# Mutating a minibinder against fungal cofilin

The target is fungal cofilin: MSSGVAVNDECIQLYEELKIRKKYKYIIFKLNDTNSEIIVEKSAETADYDDFLAQLPADEPRYAVYDFDYEKGGEGKRSKITFYAWVPDTSKVRHKMVYASSKDALRRNLVGIAIEVQGTDSSEVDYETVLDKANRSA

The starting minibinder is: PPDYFTEREIIIMYVRFRQRDPEAYREFLRFFARALERVNGGRTVDEAEFERELFAEFPDDELFLRLR

Folding the sequences together gives this model.
Amino acid sequence: MSSGVAVNDECIQLYEELKIRKKYKYIIFKLNDTNSEIIVEKSAETADYDDFLAQLPADEPRYAVYDFDYEKGGEGKRSKITFYAWVPDTSKVRHKMVYASSKDALRRNLVGIAIEVQGTDSSEVDYETVLDKANRSA
Amino acid sequence: PPDYFTEREIIIMYVRFRQRDPEAYREFLRFFARALERVNGGRTVDEAEFERELFAEFPDDELFLRLR
């Protein structure tokens, strides 16, 4: 998409606050009403994982980042920044297409993502699934 | 008012050229099918099924009118 989606500066600014300053636990991104720009929909400084998942609409796509904390083998706590492409199977095909092809416009600006997750239903983004991905990556 | 070409509008442009440039049209469908595969956990996207679902959301006359 050479003429495609812009990325609002706020997306980058809040992501950097999440990454560098640990200010945010999650950030949810969406396309604006005209599908011309990726914007921040909401963010939170604290949230457990279920609170985060509750913010993803059941039938509309979103992008998100979550500062995923977990423990590995009793060796102490670890965290990995996880990027989500939430594109539920129940969403409209034209929305799926716009989010699918716009993902790289956002993603390439988010340096430091350790895990990328694609979610079409809740089982693909649930805690156990993401934990498994986190344990498999170094 | 929005004057950006969204992907929806770009899709409409390619659909209009379906008969005039069928190879470009197939490349267009393939591009979006591959994009969808990157957000659906890697499940293969059947291009024929994808095409049918896409056009169910866009009546043929609406596609022509919106590019006017």

Nothing here has been tested at the bench, so every structure and every effect on binding is a computed prediction.

## Helix 3 and the N-terminus

The first mutant changes E to Q at position 57. In binder helix 3, E57 rests against target K92 and V93, hydrogen-bonds to the backbone of V93 and R94, and forms a salt bridge with R94. Predicted affinity is compromised, and the starting design remains the parent. No reliable bound structure emerges. Glutamine has nearly the same shape, so the missing negative charge is the likely cause.

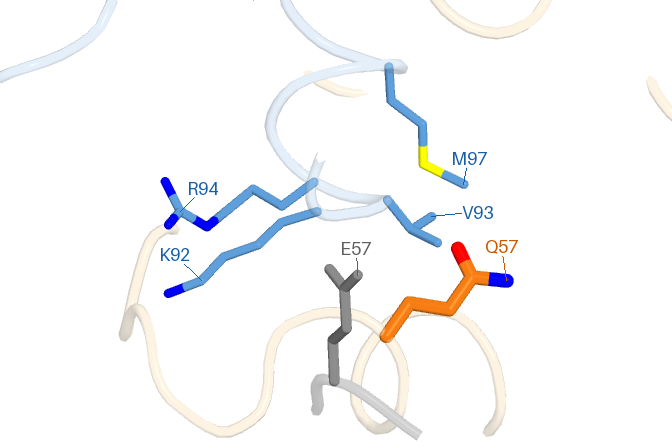
E to Q at position 57 near target K92, V93, R94 and M97, with the old side chain gray, the new one orange and target residues blue. Throughout, dashed lines are the polar contacts of just the one model drawn; only those that persist from model to model count as bonds in the text.

Next comes P to Q at position 1, where the binder's proline has no lasting contact with cofilin. Predicted affinity improves, and this mutant becomes the parent. Q1 also stays free, but binder F28 now meets target M1, and binder R38 pairs with target D104. Any benefit seems indirect, perhaps through a more flexible terminus.

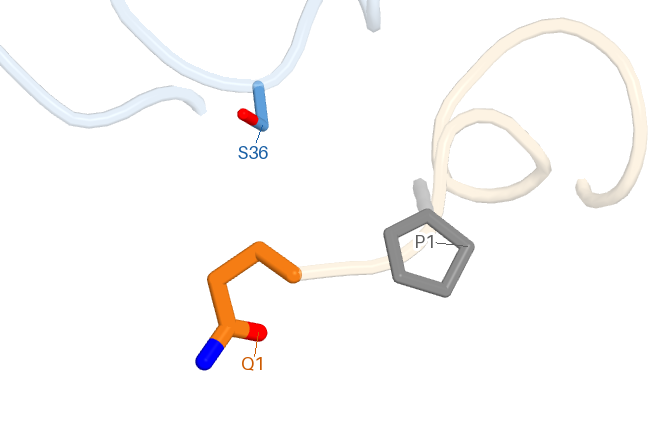
P to Q at position 1 near target S36, with the old binder overlaid on the new pose.

## The central helices

In helix 2, the mutation is L to I at position 36, whose leucine lies against target K96, M97 and A100. The modelled complex appears more stable than the parent's, so isoleucine is carried forward. I36 keeps only K96, while binder Y4 gains a backbone hydrogen bond to target G4 and packing against D104 and A105. Binder R38 no longer sits close to the like charge of target K103, and contact with target M1 disappears. The branched side chain may help by reseating the binder.

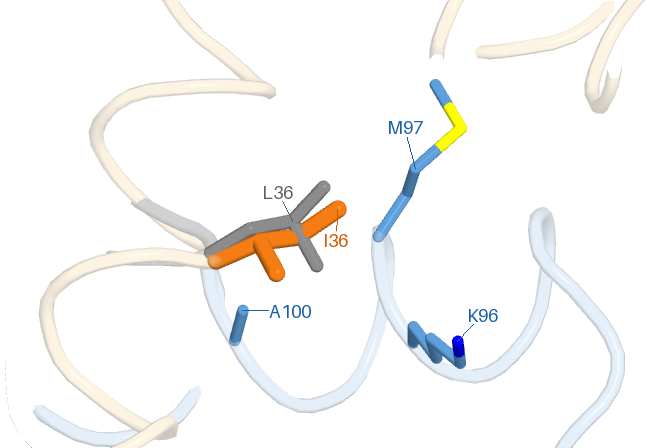
L to I at position 36, beside target K96, M97 and A100.

On the same helix, R to V at position 38 replaces an arginine that now only grazes target K103 and Q118. Predicted affinity is severely compromised, and the mutation is dropped. The mutant cannot be placed on cofilin with confidence, a larger effect than such faint contacts explain.

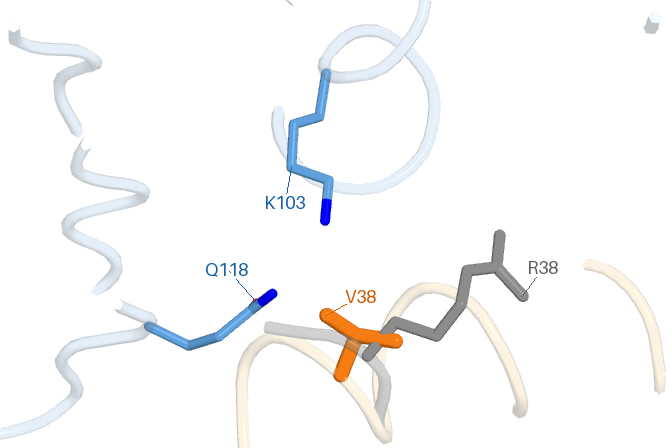
R to V at position 38, near target K103 and Q118.

In helix 3, F to V at position 50 alters a ring that covers target V93 and M97. Computed affinity declines sharply, so the parent stands. There is no dependable pose, probably because valine is too short to cover these hydrophobic side chains.

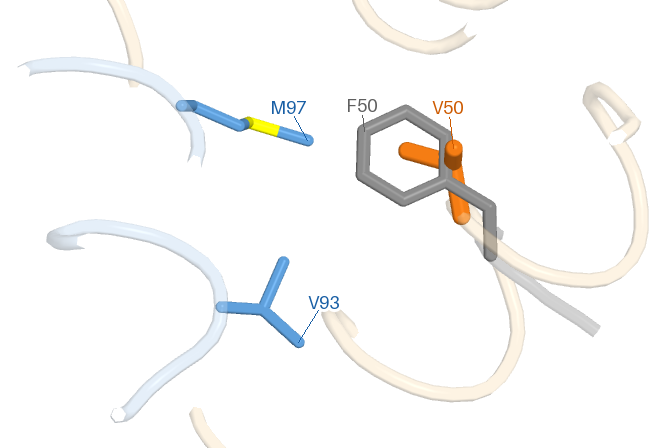
F to V at position 50, opposite target V93 and M97.

R to W at position 38 puts a bulky ring in place of the binder arginine skimming target K103 and Q118. The complex is predicted to be far less stable than the parent's, and arginine stays. Again the binding mode is uncertain. With both small and large hydrophobic replacements faring poorly, this site may need a charged, helix-friendly residue.

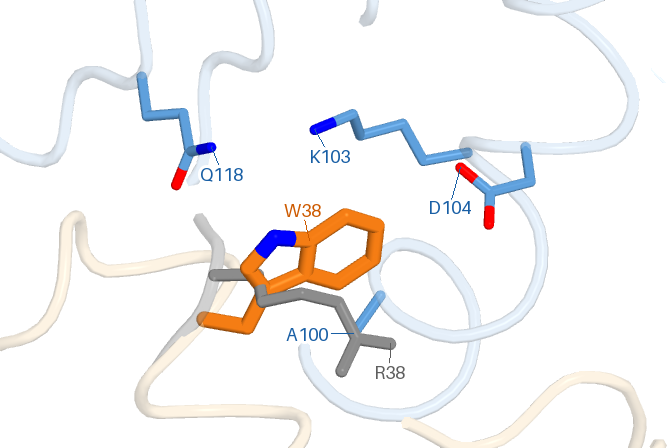
R to W at position 38, with target A100, K103, D104 and Q118.

## The loops and the body of the interface

This mutant combines Y to S at position 4 with R to K at position 43, both in binder loops. Y4 bonds to the backbone of target G4 and leans on D104 and A105; R43 forms a salt bridge with target D89 and a hydrogen bond with T120. Predicted affinity is improved, and both mutations enter the parent.

S4 hydrogen-bonds to the backbone of target V5 and nestles against V5 and S102. K43 retains arginine's partners and adds a salt bridge to target E124. Binder D3 also pairs with target R108, while binder A35 leaves target S101. A closer N-terminal fit or better charge pairing could explain the gain, but neither mutation is tested alone.

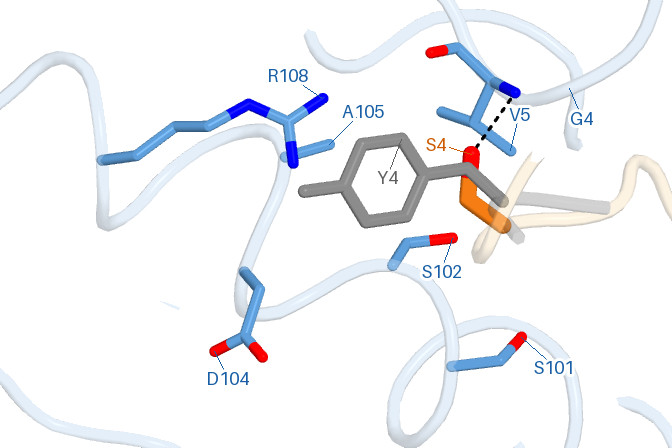
Y to S at position 4, among target G4, V5, S101, S102, D104, A105 and R108.

R to V at position 38 returns in this new parent, where the arginine still just brushes target K103 and Q118. Expected affinity declines steeply, and the mutant is set aside. V38 brushes the same residues, and binder F31 and A35 pick up packing, but binder D3 loses target R108 and binder S4 loses its V5 hydrogen bond and S102 contact. The damage seems to spread to this N-terminal network, by a route the contacts do not reveal.

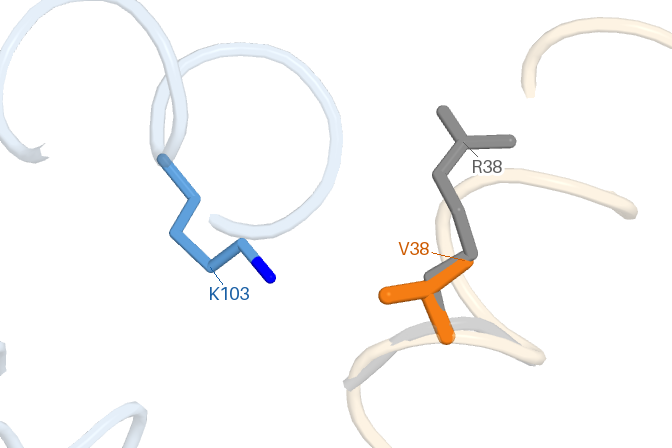
R to V at position 38, next to target K103.

F to G at position 50 removes the binder side chain lying on target V93 and M97. The modelled complex appears much less stable than the parent's, so phenylalanine is kept. No convincing pose is found. As with valine, hydrophobic coverage is probably lost, and glycine may also loosen helix 3.

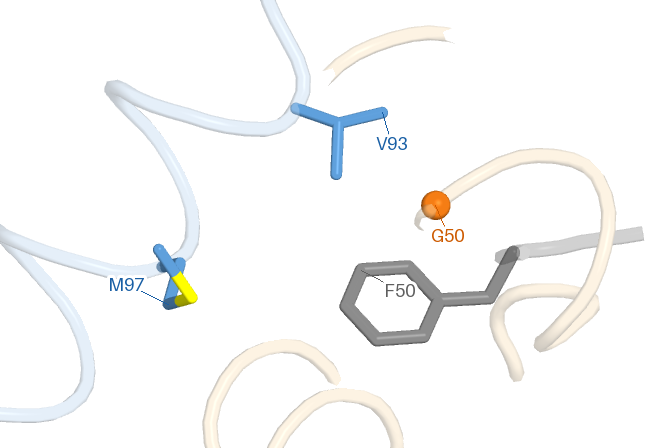
F to G at position 50, facing target V93 and M97.

## Helix 1 and the loop before it

E to D at position 9 shortens a binder side chain that hydrogen-bonds to the backbone of target G4. Predicted affinity is essentially unaltered, and the parent is retained. D9 makes only glancing contact with target S3 and G4, suggesting that this hydrogen bond contributes little.

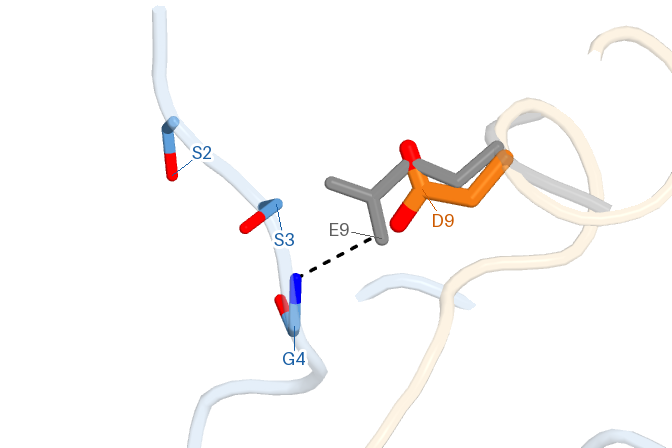
E to D at position 9, near target S2, S3 and G4.

E to R at position 7 reverses a charge. Binder E7 packs against target N35 and R94, with backbone and side-chain hydrogen bonds to the former and a salt bridge to the latter. Computed affinity falls a long way, and E7 stays. R7 finds no consistent partner, the binder shifts, and the N-terminal network is lost. Repulsion from target R94 plausibly contributes.

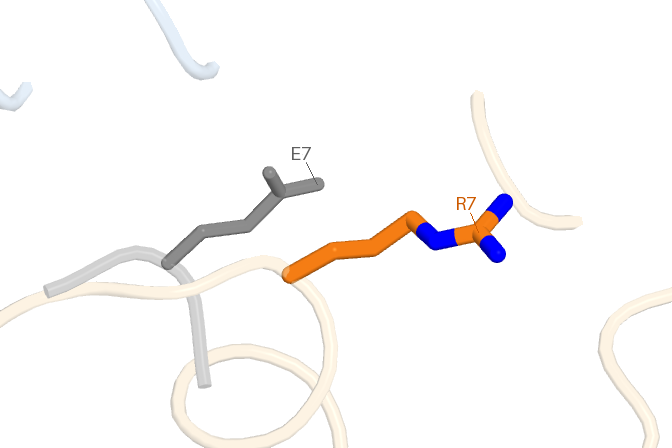
E to R at position 7, with the old binder overlaid on the new pose and no target residue near enough to draw.

E to S at position 7 replaces that same partner of target N35 and R94 with a small, neutral residue. The predicted complex is far less stable than the parent's, and serine is not adopted. S7 holds no steady contact, and the N-terminal network again comes apart. Losing glutamate's interactions thus seems costly even without repulsion.

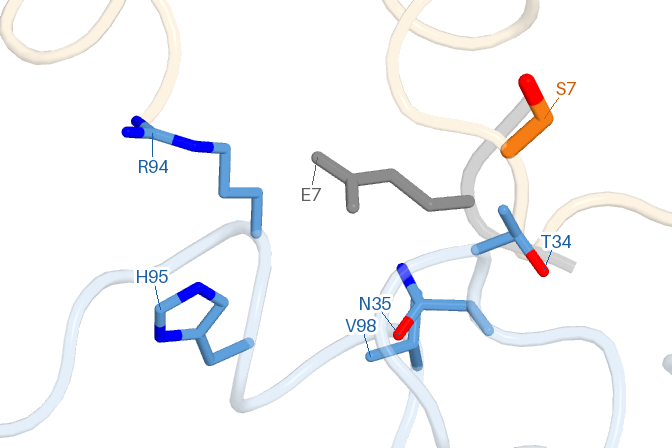
E to S at position 7, with target T34, N35, R94, H95 and V98.

The next mutant pairs F to Y at position 5 with E to L at position 9. Binder F5 lightly touches target G4, V5, V98, S101 and S102, while E9 bonds to the G4 backbone. Predicted affinity is heavily compromised, and neither mutation is kept. Y5 now grazes target S3 and T34, L9 has no regular partner, and the N-terminal network breaks. The added hydroxyl or the lost acid could be responsible; this mutant cannot separate them.

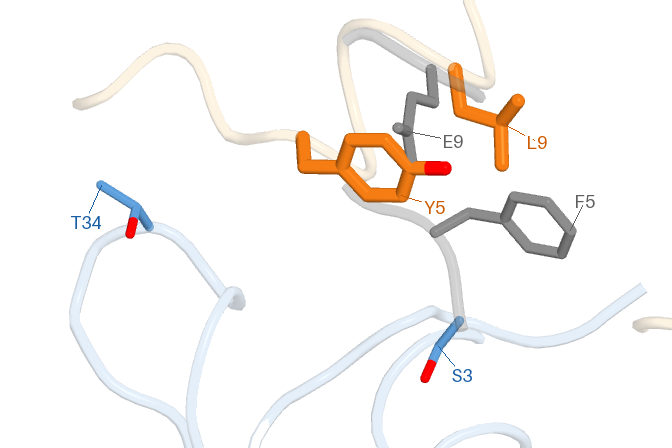
F to Y at position 5 and E to L at position 9 near target S3 and T34, with the old binder overlaid on the new pose.

## Around target V93 and R94

F to K at position 50 comes with L to M at position 54. Both original binder residues press on target V93 and M97. Modelled affinity declines greatly, leaving the parent in place, and no trustworthy pose results. Lysine likely suits this hydrophobic surface poorly, in line with the other losses of F50, but methionine's share is unknown.

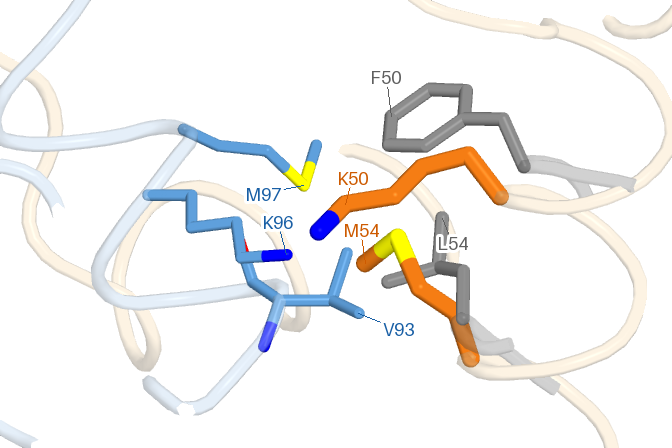
F to K at position 50 and L to M at position 54 by target V93, K96 and M97, with the mutant overlaid on the parent's pose.

E to A at position 7 trims the binder residue engaging target N35 and R94 to a methyl group. The computed complex appears much less stable than the parent's, so glutamate remains. A7 touches target V98, but the polar bonds and N-terminal network are gone. All three replacements suggest that glutamate's reach and charge help position this end of the binder.

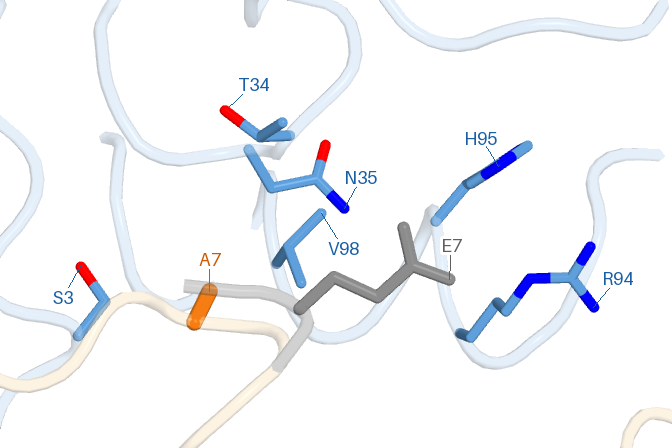
E to A at position 7, with target S3, T34, N35, R94, H95 and V98.

## The N-terminal loop

D to K at position 3 changes a binder residue that forms a salt bridge with target R108 but also lies near the like charge of D104. Predicted affinity is improved, and the mutant becomes the parent. K3 only skims target S101, while binder P2 gains packing against D104. Relieving the repulsion and resettling the loop may outweigh the lost salt bridge.

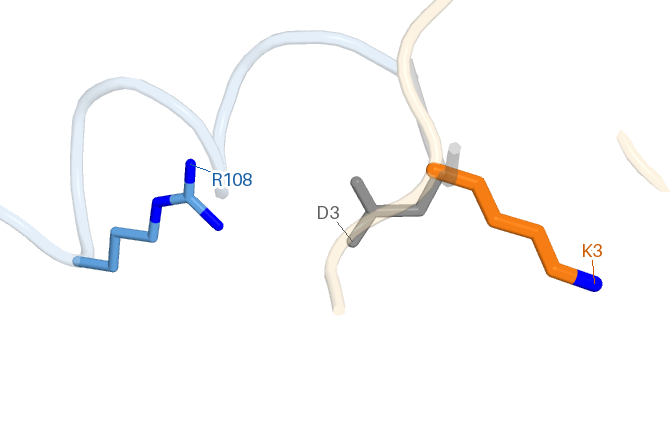
D to K at position 3, near target R108.

## What cofilin wants from a binder

The best design carries Q1, K3, S4, I36 and K43. Its interface is confidently modelled, and it is predicted to bind far better than the starting design.

Its sequence is: QPKSFTEREIIIMYVRFRQRDPEAYREFLRFFARAIERVNGGKTVDEAEFERELFAEFPDDELFLRLR

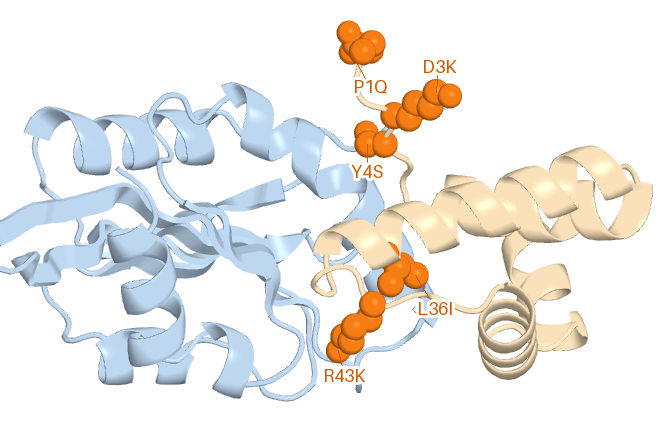
The final complex, with cofilin pale blue, the binder pale orange and side chains that differ from the start as orange spheres.

The predictions favor hydrophobic coverage of target V93 and M97, with a large ring at binder position 50 and L54 alongside. Binder I10, F28 and F32 also contact M97, though they are never varied. Isoleucine is preferred to leucine at position 36, against target K96. Target R94 is best met by glutamates at binder positions 7 and 57, with E7 also bonding to target N35.

At the edges, the predictions favor binder Q1, K3 and, as a pair, a small polar S4 near target V5 and a positive K43 near target D89. Position 9 accepts either acid. They argue against shrinking or charging F50, removing the charge of E7 or E57, and making R38 hydrophobic, however little that arginine seems to touch.